Interviewer: A phenylalanine on a helix lies at the heart of this site on the acyl carrier protein of Stenotrophomonas.

The target sequence is: MKGNLRERDALSPTGFYDQYYADSGLDQEIVGELLEHVADELRLPSGKLRPGDRFSKELSPGEAHSWDSGYGVLIFELQSLARKRGIAVDRRVDSLDDYIRIMAGIY

The starting minibinder, of 75 residues, is: SEEYQKQVEEIVQGYSDLLRELRKQTTNKRLIRIIKMLMDAGKEIVKRPDPEFLKGFVTITEALAAEIEELRAAQ

Co-folded model of the target and the binder:
């Protein structure tokens, strides 16, 4: 199904957590911070983001210009933090959910 | 090797100097945060060199420099 961010209802950070991460065992404040960080870096409205959104698809800035500049920063930050903490990141970061779960485990 | 380590140190030093200059050129909080993260990453690269991580460091630093220059030119 095509992800059209424009068509989605906006969720509060609390609504996002309650709907998608309430049973995850992840800290609500950490999930909210990660959501806002991704939204800020990609210049997207945080309330429109969903865990299944992929950086290469729904979260892509489109084909007009730059490749993945916000994604590049996000991935480099994740890799830098993992290296600093001696943690191996052995799976791809394809979706917002991947990013949140991996970063929350490093945090 | 000692030769590779010296080369890495020189590359990181050059980009760290650039980052310090870029810090003076912006008041944008997001860009300042990225600058600080990159300066910290540079220190880690010198401790444990890794070609792919160094490549990422260089790539992001150059993209950041271009963004700051674009913002300054728009003034």
């Amino acid at each position: 199904m095509k992800g059209n961010l424009r068509e989605r209802d906006a969720l509060s950070p609390t609504g996002f957590y309650d709907q998608y991460y309430a049973d995850s065992g992840l800290d609500q404040e950490i999930v909210g911070e990660l959501l806002e960080h991704v939204a800020d870096e990609l210049r997207l409205p945080s309330g429109k983001l969903r865990p299944g959104d992929r950086f290469s698809k729904e979260l892509s800035p489109g084909e007009a210009h730059s490749w993945d500049s916000g994604y590049g920063v996000l991935i480099f930050e994740l890799q830098s933090l993992a290296r600093k903490r001696g943690i191996a990141v052995d799976r791809r970061v394809d979706s917002l959910d991947d990013y949140i779960r991996i970063m929350a485990g490093i945090y | 090797s000692e030769e590779y380590q010296k080369q890495v140190e020189e590359i990181v030093q050059g980009y760290s100097d650039l980052l310090r200059e870029l810090r003076k050129q912006t008041t944008n909080k997001r860009l300042i945060r990225i600058i600080k993260m990159l300066m910290d990453a540079g220190k880690e690269i010198v401790k444990r060199p890794d070609p792919e991580f160094l490549k990422g460091f260089v790539t992001i630093t150059e993209a950041l420099a271009a963004e700051i220059e674009e913002l300054r030119a728009a003034q």

How do they meet?

Designer: That phenylalanine, the target's F76, nestles among nonpolar side chains from the binder's second and third helices. The target's acidic E41 and E77 and basic R43, R83 and K84 lie around it. Structures and outcomes here are all computed, so they are plausible estimates rather than measurements.

Interviewer: With the starting design as the reference, what does R33Q/I34F/F53Y do?

Designer: It is predicted to diminish binding greatly. In the reference, binder R33 forms salt bridges with target E41 and E77, I34 touches target V73, and F53 rests against target F76, Q79, S80 and R83. The variant cannot be placed reliably, and no single substitution can be blamed.

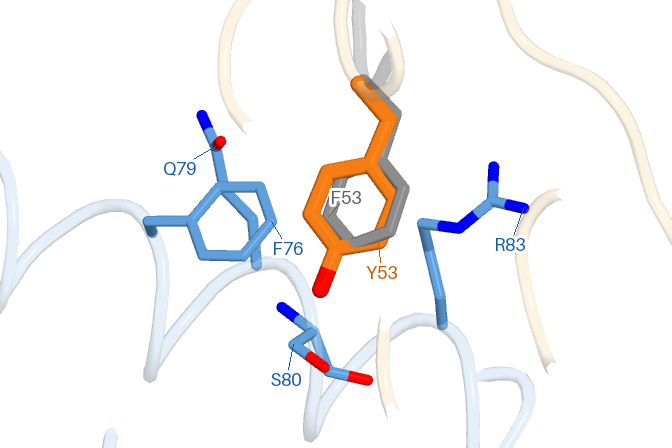
F53Y is overlaid on the reference pose, with the old side chain gray, the new one orange, and target F76, Q79, S80 and R83 blue. Throughout, dashed lines are the polar contacts of just the one model drawn; some don't hold up in repeat predictions, and the text doesn't count them.

Interviewer: What about R30K, in the second helix?

Designer: That is predicted to be deleterious. Arginine lies against target E41 and forms a salt bridge with it. Lysine still touches E41 but hydrogen-bonds to its backbone instead, suggesting that positive charge alone cannot replace arginine's reach and geometry.

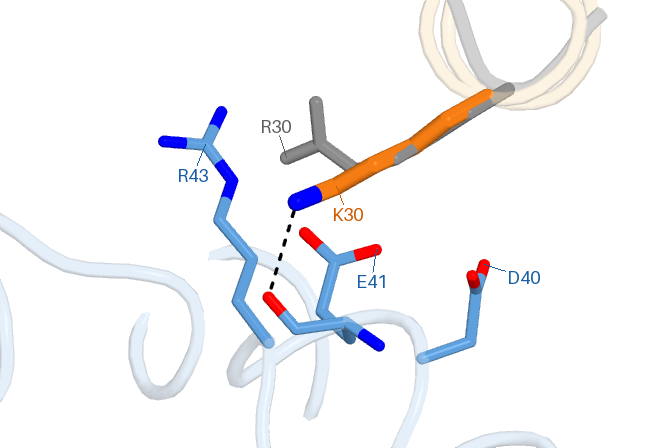
R30K is shown with target D40, E41 and R43.

Interviewer: And A41G/E44H/D50H?

Designer: The prediction is strongly deleterious. Binder A41 normally touches target F76, E44 leans on target K84, and D50, in the loop, pairs with target R83. No dependable pose emerges for the variant. Glycine may loosen the helix and histidine may forfeit the salt bridge, but their effects cannot be separated.

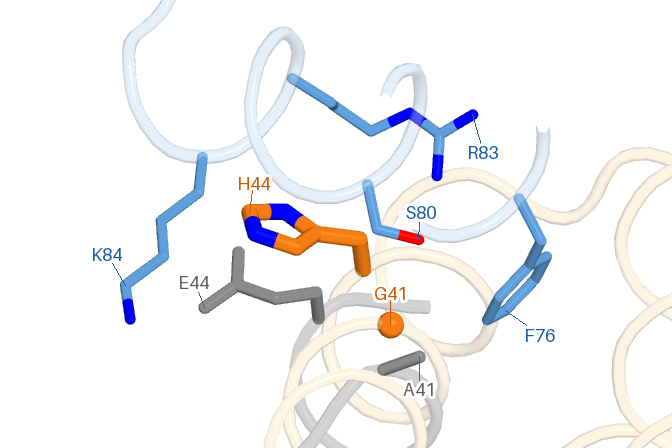
E44H and A41G appear with target F76, S80, R83 and K84.

Interviewer: How does E67R, in the third helix, fare?

Designer: It is predicted to be about neutral. Glutamate pairs with target R43, whereas arginine sits near that like charge and pairs with target D68. Binder R33 also loses its bridge to target E77. The gain may offset the losses, and the reference stays.

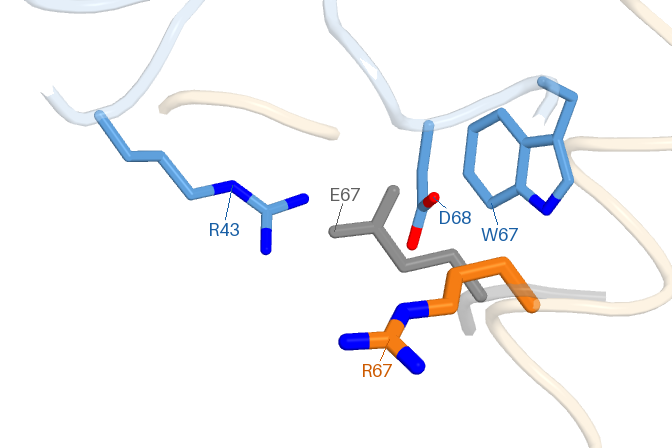
E67R is shown with target R43, W67 and D68.

Interviewer: What happens with R30D?

Designer: Predicted binding is sharply diminished. Arginine's salt bridge to target E41 is no longer possible, and the binder's placement becomes uncertain. A carboxylate facing that glutamate would probably be repelled.

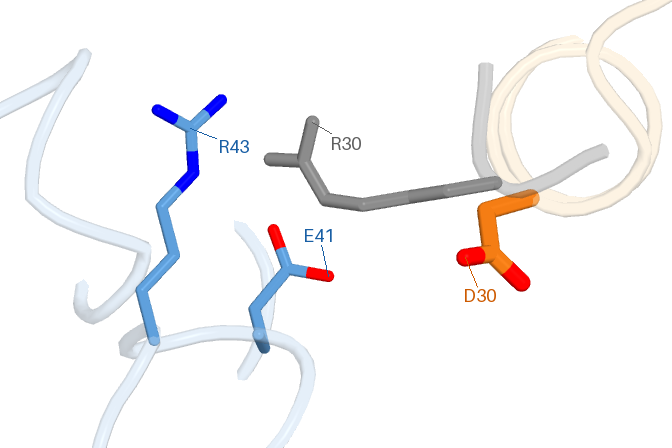
R30D appears beside target E41 and R43.

Interviewer: And K29P, next door?

Designer: It is predicted to boost binding, and this design becomes the reference. Neither lysine nor proline keeps a lasting contact with the target, so the interface does not explain the gain.

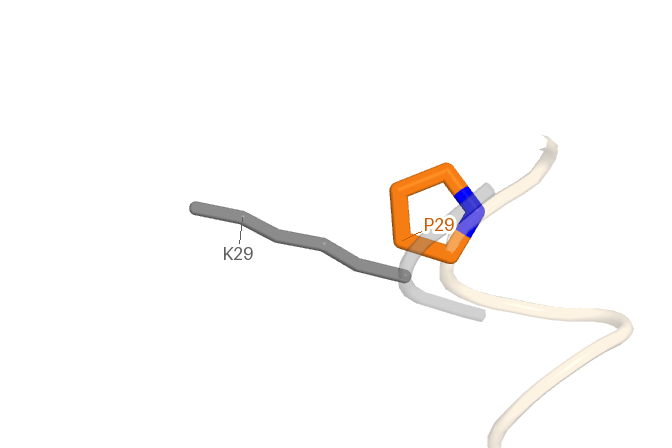
K29P is shown with no target residue near enough to draw.

Interviewer: On that background, what does M37F do?

Designer: The substitution is predicted to be deleterious. Methionine, on the second helix, fits against target F76 and E77, and phenylalanine touches both plus S80. Added contact need not mean a better fit, and a flexible chain may suit this space more than a rigid ring.

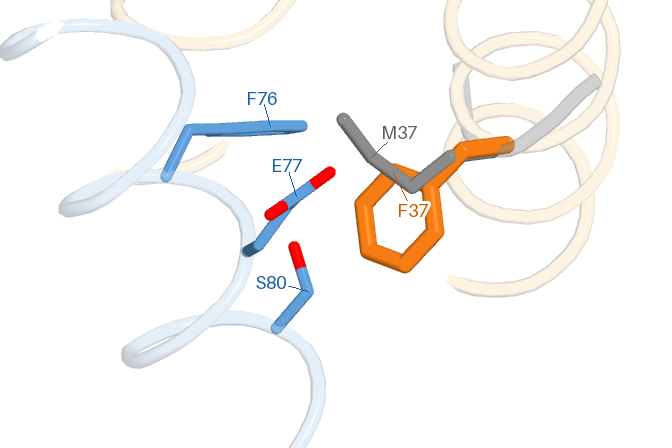
M37F is shown with target F76, E77 and S80.

Interviewer: What about I60Q, in the third helix?

Designer: It is expected to diminish binding severely. Isoleucine covers target G72 and F76, while the glutamine design finds no convincing pose. A polar amide is probably a poor partner for that nonpolar surface.

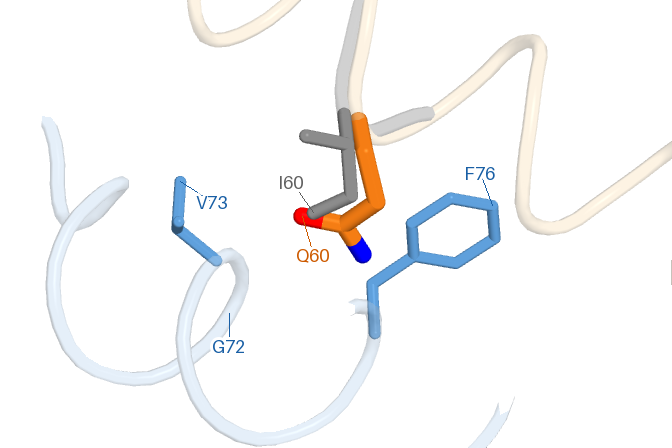
I60Q is laid onto the reference pose beside target G72, V73 and F76.

Interviewer: How does R30E compare?

Designer: It is predicted to be highly deleterious. Arginine's pairing with target E41 gives way to an unsettled complex. Glutamate is longer than aspartate yet also fares badly, which points to the negative charge.

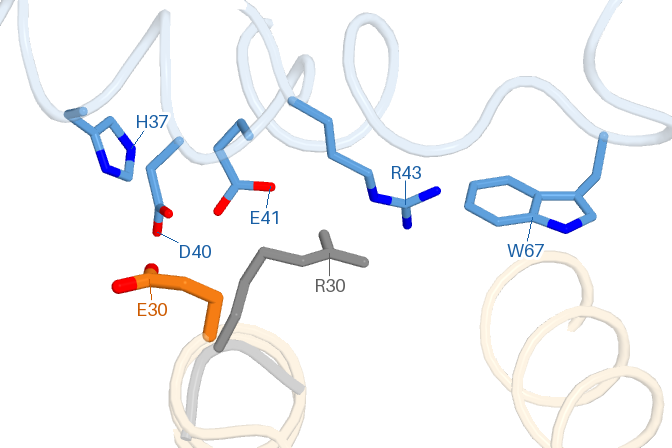
R30E is overlaid on the reference pose near target H37, D40, E41, R43 and W67.

Interviewer: And F53Q?

Designer: That is predicted to diminish binding greatly. The third-helix phenylalanine spans target F76, Q79, S80 and R83, and with glutamine no trustworthy arrangement appears. Losing nonpolar cover over F76 is a likely cause.

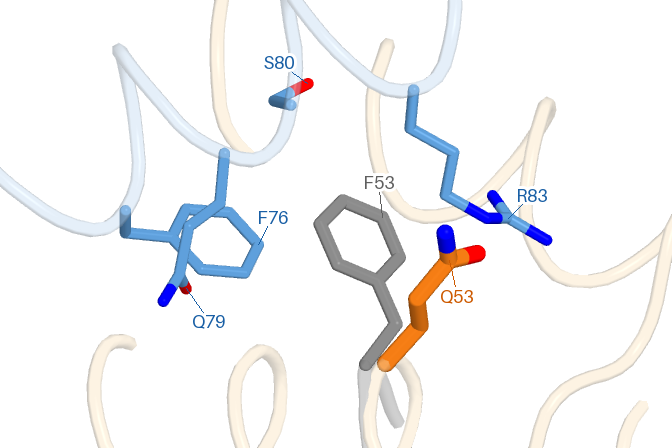
F53Q is laid onto the reference pose with target F76, Q79, S80 and R83.

Interviewer: What does P29K/I34R/F53L do?

Designer: Together they are predicted to be beneficial, giving a new reference. The restored K29 has no stable target contact. Binder R34 keeps isoleucine's contact with target V73 and adds a salt bridge to E41, while the smaller L53 retains the packing against target F76.

Nearby, binder R30 and R33 give up their bridges to E41, with R30 now touching target D40 and R33 hydrogen-bonding to target H37. The binder's own D40 loses its bridge to target K84. No one substitution can take the credit.

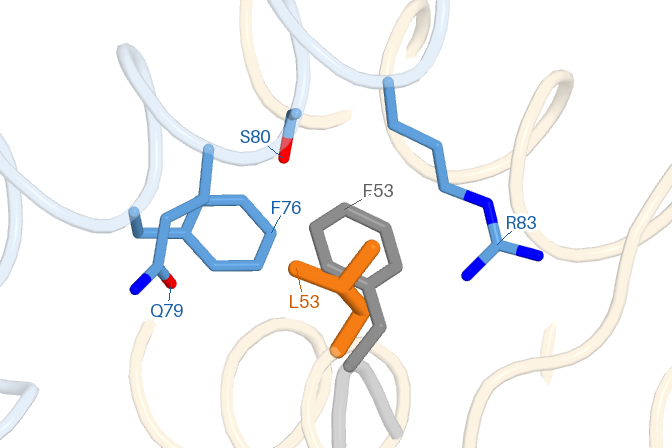
F53L is shown with target F76, Q79, S80 and R83.

Interviewer: From there, what about R30N?

Designer: It is predicted to diminish binding. Arginine lies along target D40 and E41, whereas asparagine offers only a hydrogen bond to E41. The long, positive side chain seems useful even without its salt bridge.

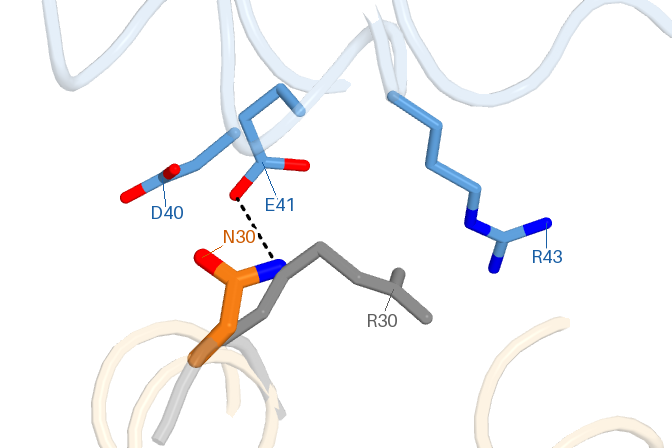
R30N appears with target D40, E41 and R43.

Interviewer: And L64T, in the third helix?

Designer: A boost in binding is predicted, so T64 joins the reference. Neither side chain touches the target consistently, and the contacts leave the reason open.

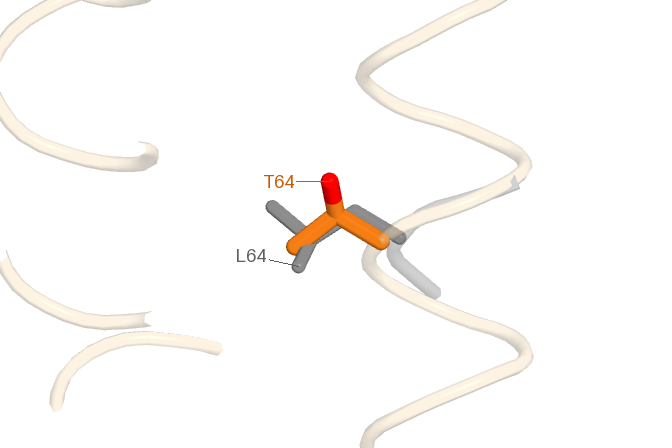
L64T is shown with no target residue close enough to include.

Interviewer: What comes of R34K?

Designer: It is predicted to be strongly deleterious. Lysine keeps the salt bridge to target E41 but loses arginine's packing against V73. Binder R30 also slips off E41, and binder T59 and I60 lose touch with target W67. Arginine apparently supplies both charge and packing, which may steady the wider interface.

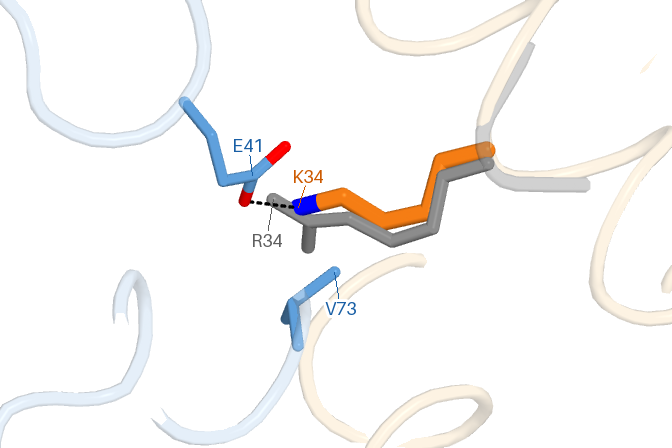
R34K is shown with target E41 and V73.

Interviewer: How about R30Y/E44A/I60M?

Designer: Modelled binding is greatly diminished. In the reference, binder R30 contacts target D40 and E41, E44 meets target K84, and I60 sits against target W67, V73 and F76. All three patches change at once and the resulting pose is unreliable, so the cause stays unresolved.

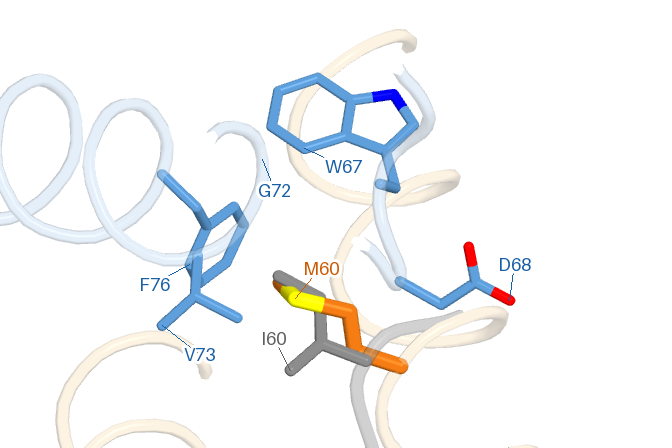
I60M appears with target W67, D68, G72, V73 and F76.

Interviewer: And R33E?

Designer: That is predicted to be very deleterious. Arginine rests on target H37, hydrogen-bonds to it and pairs with E77. Glutamate holds no lasting contact, plausibly because E77 repels it.

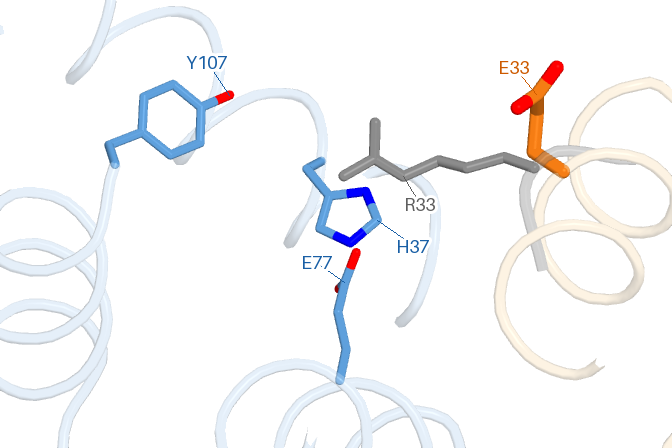
R33E is shown with target H37, E77 and Y107.

Interviewer: Which design ranks best overall?

Designer: The one carrying I34R/F53L/L64T, a combination predicted to boost binding greatly over the start.

Its sequence is: SEEYQKQVEEIVQGYSDLLRELRKQTTNKRLIRRIKMLMDAGKEIVKRPDPELLKGFVTITEATAAEIEELRAAQ

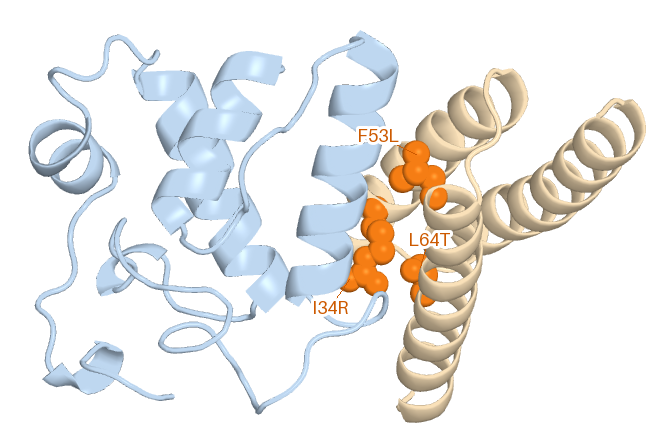
The whole final complex shows the target in pale blue, the binder in pale orange, and side chains that differ from the start as orange spheres.

Interviewer: So what does this target want from a binder?

Designer: The predictions favor a nonpolar cradle for target F76, made of binder M37, L38, A41, L53, F57 and I60. Beside it, they favor arginines at binder positions 30, 33 and 34, facing the target's acidic D40, E41 and E77, with R34 also reaching V73. The best design keeps binder D50 and E67 paired with target R83 and R43, although position 67 tolerates a charge reversal. Threonine is preferred to leucine at 64, for no reason the contacts reveal.

In the binder, the predictions argue against acids at 30 or 33, lysine or asparagine at 30, lysine at 34, phenylalanine at 37, and glutamine at 53 or 60.